Biochemist: The target is a DUF4326 domain-containing protein from Streptomyces: MTVVCLKGRRDDPEIKDVVYVGRPMYQGGWHLAGHLLANPFKVGKHGTAEDVVAKYRVWLDQHRDLVARELPRLKGQRLGCWCPEGEPCHARVLAELADAAEVTP

The starting nanobody, numbered sequentially like the target, is: QVQLVESGGGLVQPGRSLRLSCAASGYISHKYEMAWYRQAPGKQRELVASINSYVVTYYADSVKGRFTISRDNGKNTVYLQMNSLKPEDTAVYYCNVEDLGYWGQGTQVTVSS

Predicted structure:
């Protein structure tokens, strides 16, 4: 699964098919409703980037019915978020989990 | 534009409780992160509590265990329940829509003997 950073790409035609997986974004000319599987924890408020991704993994485990319903809809999609390459990112967690689900018969 | 109207402030004795309300005009739904800030005289405005659309909360260390943020989906209203109030909680309390930058006019809370 591919994770795509949307920063600076609002008018980029190459991101038209990207599935946005972040929190609501209505600033900077964006009109993105939040995804049900967005990371509800914010860097700073809930810790470092590593801390909020760790909290996110726990949150997903506490919401297994939601994950079971929504995660299959992400398989084969390009996932859009705001995280720079190489940074801890909830979208990469979702990609990891969706790829693992493909291994399960 | 959205207007935010805070209410519920007042003068109370230490150890008592107050419940602040923030009513939003317009189409503010529970899809935005809402917050309470406070500003004491001579100090910078500080974040007290927030609640996002996933019902995940944040509290400043100084208020954890005493304050509770909540919202009523049907009334477009956010609350701050303030228990065990201390003189240090004396401030003007502001409601804020974090991602949109909308602020209320504030409500005064004074905790004094």
């Amino acid at each position: 699964m591919t994770v795509v950073c949307l920063k600076g790409r609002r008018d980029d035609p190459e991101i038209k098919d990207v599935v946005y997986v972040g929190r609501p974004m209505y600033q900077g000319g964006w009109h993105l409703a939040g995804h049900l599987l967005a990371n509800p924890f914010k860097v700073g408020k809930h810790g470092t980037a590593e801390d909020v991704v760790a909290k996110y993994r726990v949150w997903l485990d506490q919401h297994r019915d939601l994950v079971a319903r929504e995660l299959p809809r992400l398989k084969g999609q390009r996932l859009g978020c705001w995280c720079p390459e190489g940074e801890p990112c909830h979208a990469r967690v979702l990609a990891e989990l969706a790829d693992a689900a493909e291994v399960t018969p | 534009q959205v207007q935010l109207v805070e209410s519920g402030g007042g003068l109370v004795q230490p150890g008592r409780s107050l419940r602040l309300s923030c009513a939003a005009s317009g189409y503010i739904s529970h899809k935005y992160e809402m917050a309470w800030y406070r500003q004491a005289p001579g100090k910078q405005r500080e974040l007290v509590a927030s609640i996002n659309s996933y019902v995940v909360t944040y509290y400043a260390d100084s208020v954890k265990g005493r304050f509770t943020i909540s919202r009523d989906n049907g009334k477009n209203t956010v609350y701050l329940q303030m228990n065990s109030l201390k003189p240090e909680d004396t401030a003007v309390y502001y409601c804020n829509v974090e991602d949109l930058g909308y602020w209320g006019q504030g409500t005064q809370v004074t905790v004094s003997s």

Structural biologist: All structures and binding outcomes here are computed predictions, not measurements.

Biochemist: What do Asn52Ala and Val56Arg do in the nanobody's CDR2?

Structural biologist: This mutant is a far poorer predicted binder than the starting design, our baseline. Asn52 hydrogen-bonds to the backbone of target Pro40, while Val56 rests against target Pro40, Phe41 and His46. Alanine cannot make that bond, and arginine brings charge to a largely nonpolar patch. Either could matter, and no reliable pose emerges.

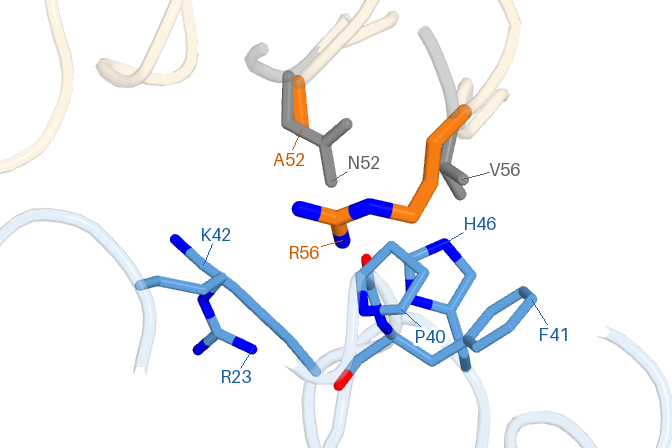
Asn52Ala and Val56Arg overlaid on the baseline pose near Pro40, Phe41 and His46, with old side chains gray, new ones orange and target residues blue. Only one of the repeated predictions is pictured each time, with dashes for its possible hydrogen bonds; a bond that most other predictions lack is treated as absent in the text.

Biochemist: And Asn52Phe alone?

Structural biologist: It is predicted to be very harmful. The bond to target Pro40 cannot form, and the ring may be too bulky, though the new placement is uncertain.

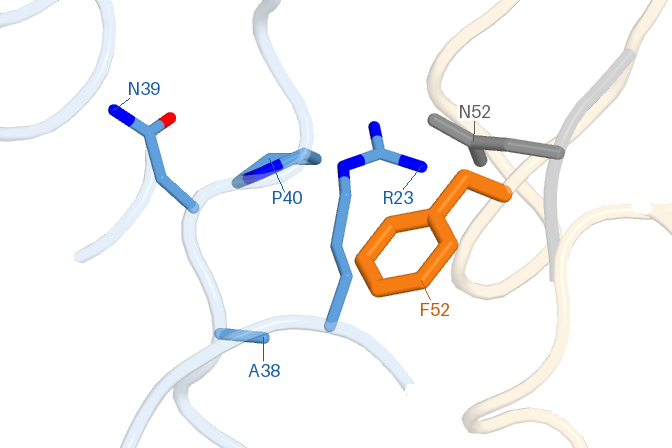
Asn52Phe beside target Ala38, Asn39 and Pro40.

Biochemist: What about Tyr54Leu, also in CDR2?

Structural biologist: The mutant is predicted to bind much more weakly. Tyr54 hydrogen-bonds to the backbone of target His35 and lies against target Ala38 and Pro40. Leucine finds no dependable pose, plausibly because it lacks both the hydroxyl and the flat ring.

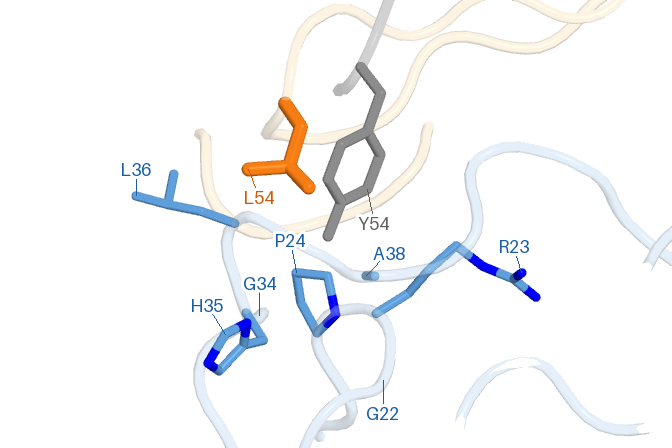
Tyr54Leu near target His35, Leu36 and Ala38.

Biochemist: Suppose we combine Glu33Asp in CDR1 with Leu100Lys in CDR3.

Structural biologist: The pair is predicted to be very harmful. Glu33 forms salt bridges with target Lys42 and Lys45, whereas Leu100 only grazes target Gln27. Aspartate keeps the charge but may be too short. With both changed and the binding mode unresolved, that remains an inference.

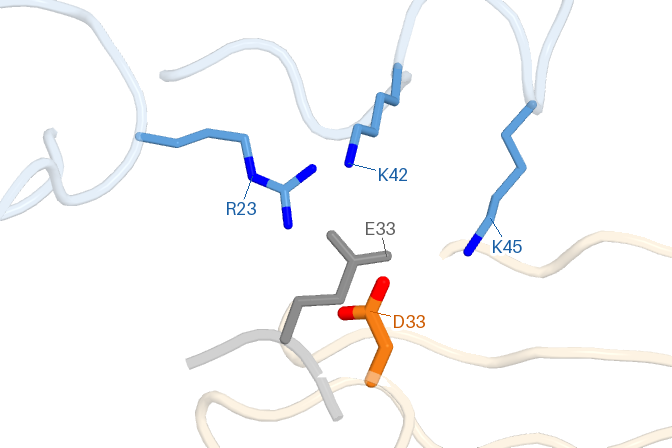
Glu33Asp with target Arg23, Lys42 and Lys45.

Biochemist: How does Asn52Trp fare?

Structural biologist: It is a much poorer predicted binder, with no trustworthy placement. Like phenylalanine, tryptophan replaces a small hydrogen-bonding group with a large ring, suggesting limited room beside target Pro40.

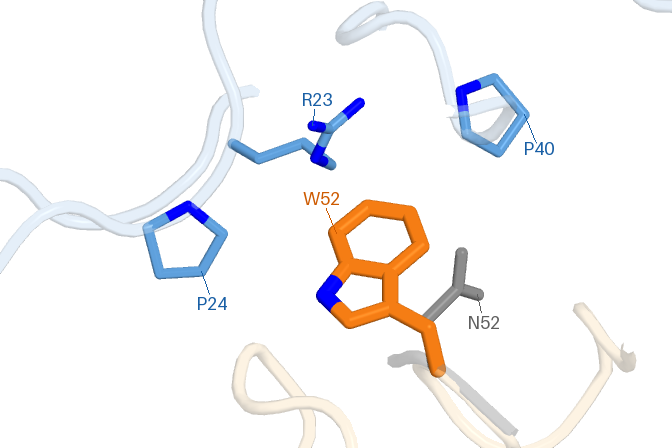
Asn52Trp overlaid on the baseline pose near target Arg23, Pro24 and Pro40.

Biochemist: What about Val55Gly and Val56Ile in CDR2, with Asp99Glu and Leu100Arg in CDR3?

Structural biologist: This mutant is predicted to bind more tightly and becomes the baseline. Position 55 makes no consistent contact either way, and Ile56 covers the same patch as valine. Asp99 only brushes target Pro24 and Gln27, but the longer Glu99 forms a salt bridge with target Arg23 and leans on Pro24. Arg100 settles against target Tyr26, and the binder's Tyr54 gains a hydrogen bond to the backbone of target Leu36. Extra reach in CDR3 is a plausible explanation, but no mutation is isolated.

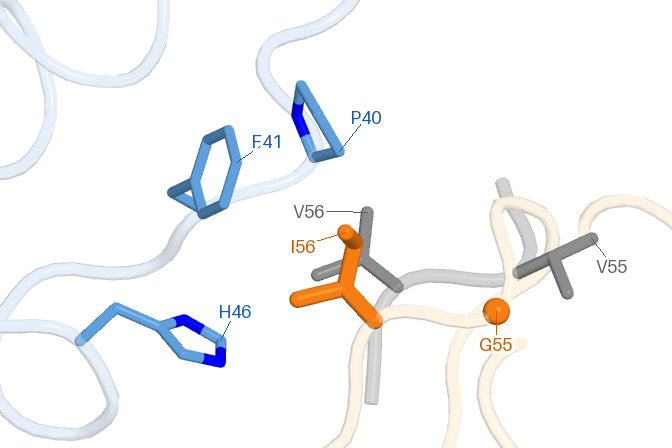
Val55Gly and Val56Ile, with target Pro40, Phe41 and His46.

Biochemist: And Gly101Ser in CDR3?

Structural biologist: It is predicted to be harmless, with about the same binding, so the baseline stays. Both residues merely skim target Gln27, which may explain the tolerance. The binder's Lys31 picks up a hydrogen bond to the backbone of target Gly34, without evident benefit.

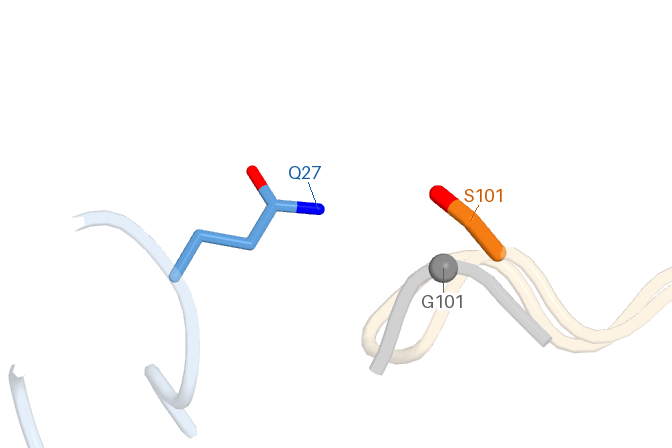
Gly101Ser beside target Gln27.

Biochemist: What happens with Tyr32Ser, Glu33Asp, Ser50Gly and Gly101Arg?

Structural biologist: Predicted binding is far weaker. In this baseline, Tyr32 in CDR1 sits against target Pro24 and Tyr26, Glu33 pairs with target Arg23 and Lys45, and Ser50 in CDR2 hydrogen-bonds to that lysine. The mutant removes a ring, shortens an acid, deletes a hydroxyl and adds positive charge at a peripheral position. Without a credible pose, their effects cannot be separated.

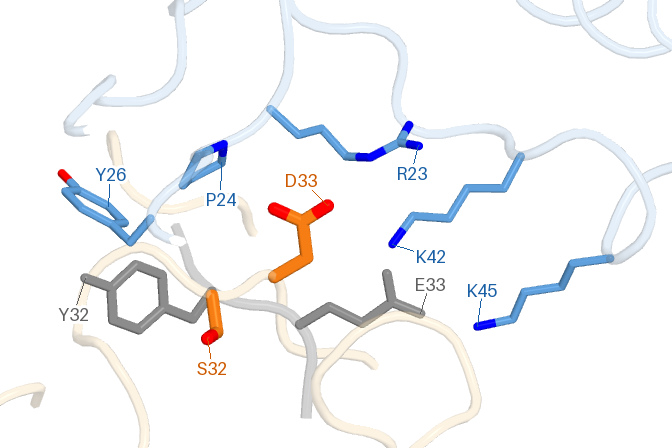
Tyr32Ser and Glu33Asp near target Arg23, Pro24, Tyr26 and Lys45.

Biochemist: And Glu33Leu by itself?

Structural biologist: It is a poorer predicted binder. Leucine cannot form salt bridges with target Arg23 and Lys45, and the pose becomes doubtful. This lone mutation suggests that the basic patch wants an acidic partner.

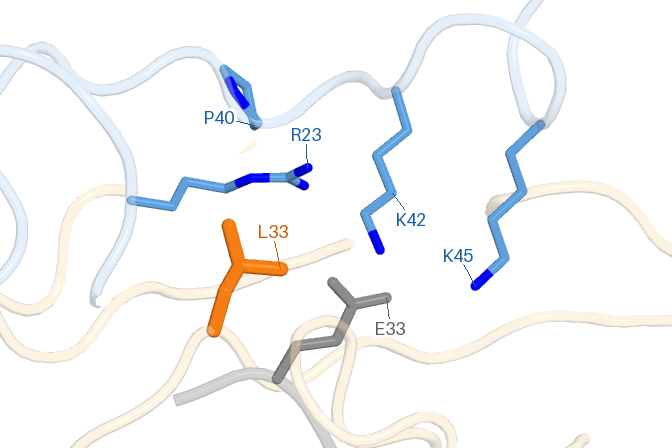
Glu33Leu with target Arg23, Lys42 and Lys45.

Biochemist: What do Glu98Tyr and Gly101Pro do in CDR3?

Structural biologist: Together they are predicted to be very harmful. Glu98 pairs with target Lys45 and makes a backbone hydrogen bond with target Gln27. Tyrosine removes the charge, while proline restricts a flexible spot in the loop. Either might explain why the nanobody cannot be placed reliably.

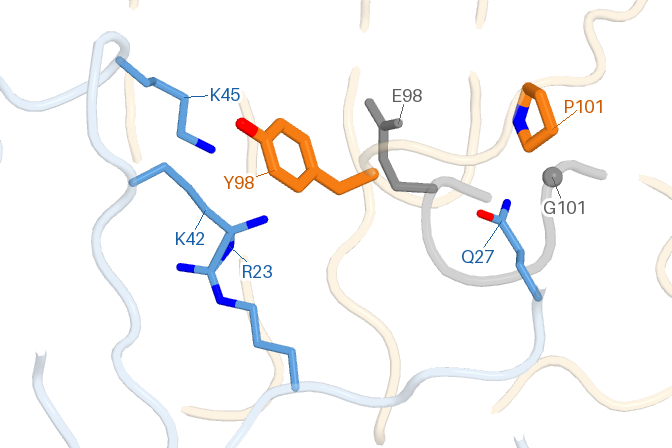
Glu98Tyr and Gly101Pro near target Gln27, Lys42 and Lys45.

Biochemist: How about Ile56Val with Glu99Gln?

Structural biologist: The mutant is predicted to bind more weakly, in an uncertain orientation. Valine offers less surface to target Pro40, Phe41 and His46, and glutamine cannot keep the salt bridge to target Arg23. Valine fits that patch in the starting design, so I suspect the lost charge, without proof.

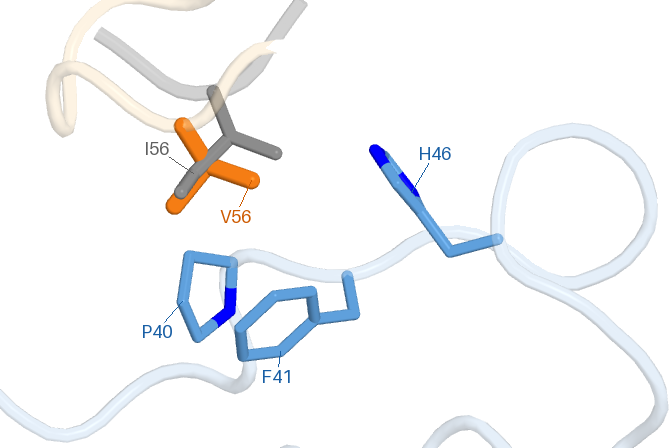
Ile56Val against target Pro40, Phe41 and His46.

Biochemist: What about Lys31His, Ser50Trp, Thr57Ala and Glu98Tyr?

Structural biologist: That combination is a far poorer predicted binder, with no convincing pose. Lys31 has little contact to lose, and Thr57 bonds to target His46 through backbone, which alanine retains. Ser50 and Glu98 both engage target Lys45, so large rings there could crowd it and strip away its partners.

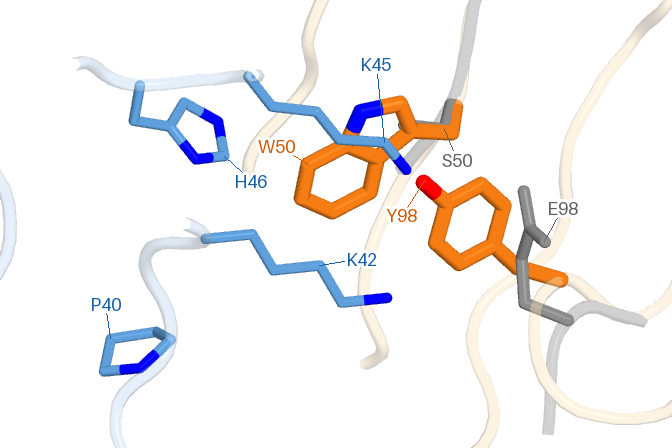
Ser50Trp and Glu98Tyr overlaid on the baseline pose near target Lys42, Lys45 and His46.

Biochemist: And Tyr54Ile with Glu98Tyr?

Structural biologist: The pair is predicted to be very harmful and leaves the pose unsettled. Tyr54 here hydrogen-bonds to the backbone of target Leu36 and contacts target Pro40 and Trp59. Isoleucine may share leucine's shortcomings, but Glu98Tyr also removes a salt bridge to target Lys45.

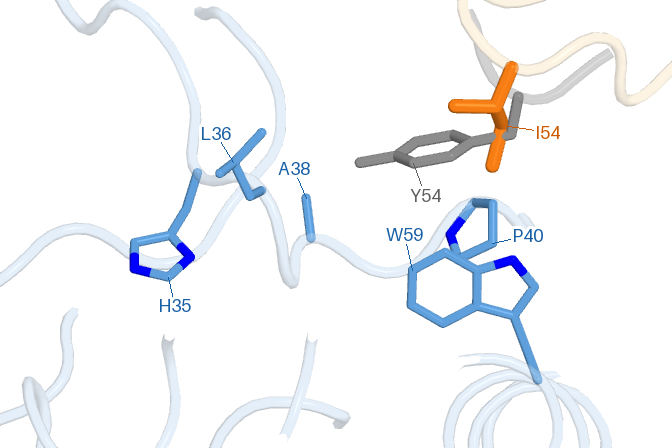
Tyr54Ile overlaid on the baseline pose near target Leu36, Pro40 and Trp59.

Biochemist: What does Lys31Leu do in CDR1?

Structural biologist: It is predicted to be helpful, and this mutant becomes the baseline. Lysine hardly meets target Pro24, Ala33 and Gly34, whereas leucine nestles against target Pro24, Gly34, His35 and Leu36. A nonpolar side chain seems to suit these loops better than a flexible, charged one. The gain comes despite binder Tyr32 leaving target Tyr26 and binder Glu98 losing its backbone bond with target Gln27.

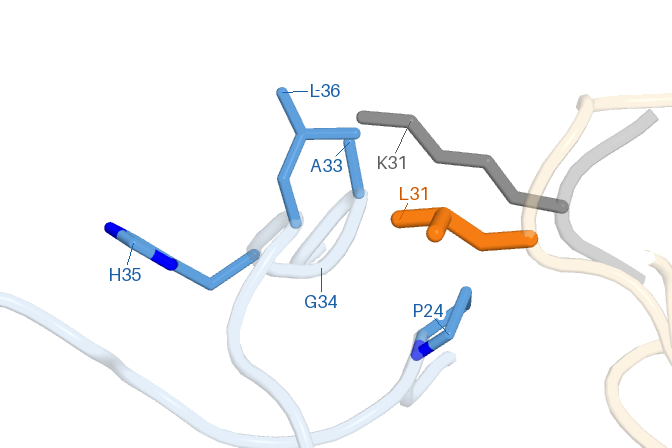
Lys31Leu among target Pro24, Gly34, His35 and Leu36.

Biochemist: Suppose we make His30Tyr, Leu31Ile, Glu99Asp and Arg100Leu.

Structural biologist: This mutant is predicted to bind more weakly. In CDR1, His30 rests on target Leu36 and Leu31 fits its loop patch, but neither replacement keeps a stable contact. Asp99 slips off target Pro24 and only brushes target Tyr26 and Gln27. Leu100 still lies on Tyr26, and binder Tyr32 gains contact with target Arg23. Isoleucine branches nearer the backbone than leucine and may fit less well, though the other mutations could contribute.

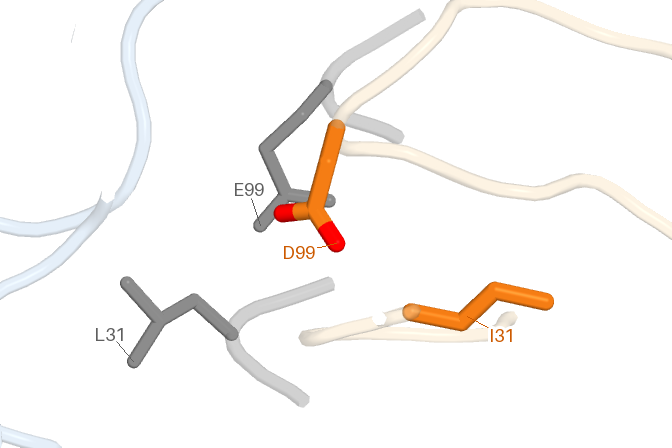
Leu31Ile and Glu99Asp, with the old binder overlaid on the new pose and no target residue close enough to draw.

Biochemist: And His30Phe with Asn52Val?

Structural biologist: This is a better predicted binder and becomes the baseline. Phe30 has less contact with target Leu36 than histidine, while Val52 trades the hydrogen bond to target Pro40 for nonpolar contact. Binder Leu31 leaves Leu36 but gains a backbone hydrogen bond with target Arg23. Binder Tyr54 reaches target Leu66, and binder Ser50 loses its bond to target Lys45. The asparagine's bond is therefore dispensable here, pointing to bulk as the trouble with rings at 52. Neither mutation can take sole credit.

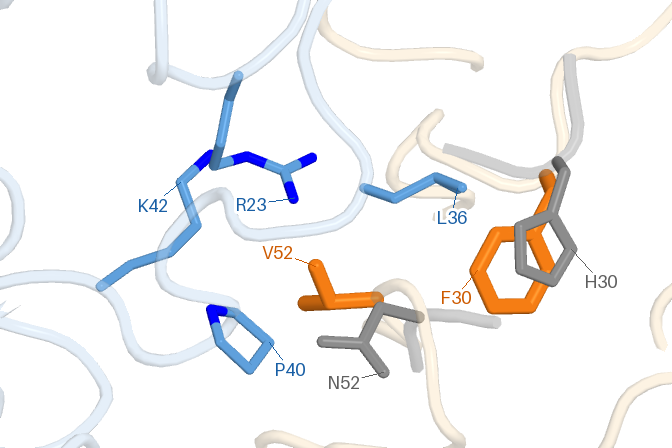
His30Phe and Asn52Val near target Arg23, Leu36 and Pro40.

Biochemist: What about Leu31Thr, Tyr54Phe, Thr57Pro and Glu98Asp?

Structural biologist: They are predicted to be very harmful, leaving no reliable arrangement. Threonine offers less nonpolar surface to target Pro24, Gly34 and His35. Phenylalanine keeps a ring for target Trp59 and Leu66 but lacks the hydroxyl to bond with target Leu36. Proline could disturb the backbone bond with target His46. Glu98 is only marginally in contact with target Lys45 by now, so I suspect the other mutations more.

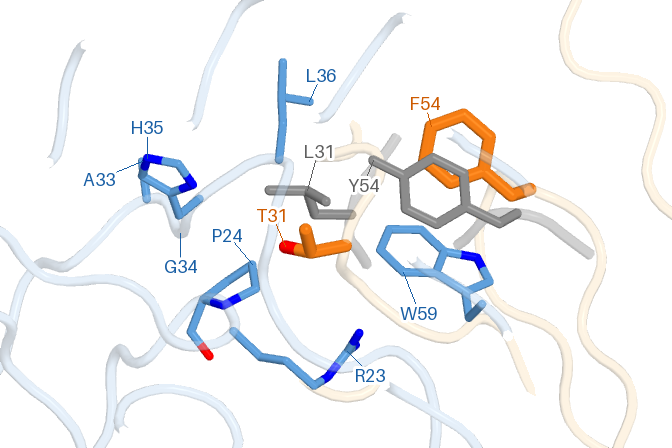
Leu31Thr and Tyr54Phe overlaid on the baseline pose near target Pro24, His35, Leu36 and Trp59.

Biochemist: Which design is best overall?

Structural biologist: The one carrying His30Phe, Lys31Leu, Asn52Val, Val55Gly, Val56Ile, Asp99Glu and Leu100Arg. It is a far better predicted binder than the start, with a confidently modelled interface.

Its sequence is: QVQLVESGGGLVQPGRSLRLSCAASGYISFLYEMAWYRQAPGKQRELVASIVSYGITYYADSVKGRFTISRDNGKNTVYLQMNSLKPEDTAVYYCNVEERGYWGQGTQVTVSS

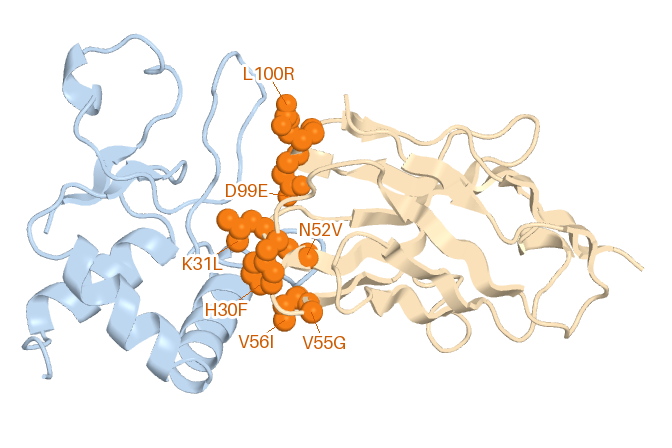
The final complex, with the target pale blue, the binder pale orange and side chains that differ from the start as orange spheres.

Biochemist: So what does this target want from a binder?

Structural biologist: The predictions favor acids facing its basic residues and well-fitted nonpolar groups on its loops. Binder Glu33 pairs with target Lys42 and Lys45, and binder Glu99 with target Arg23. Leucine at binder position 31 fits target Pro24, Gly34 and His35, while compact, branched side chains at 52 and 56 cover target Pro40 and its neighbors. Tyrosine at 54 supplies a hydrogen bond to the backbone of target Leu36 and a ring against the helical Trp59 and Leu66.

Around these, binder Tyr32 and Arg100 contact target Tyr26, binder Tyr58 lies along target Lys45, and binder Thr57 makes a backbone bond with target His46.

On single-mutation evidence, the predictions disfavor large rings at binder position 52 and leucine at 33 or 54. Shortening the acids at 33 and 99, neutralizing 99, or putting tyrosine at 98 also looks unfavorable, though those mutations appear only in combinations.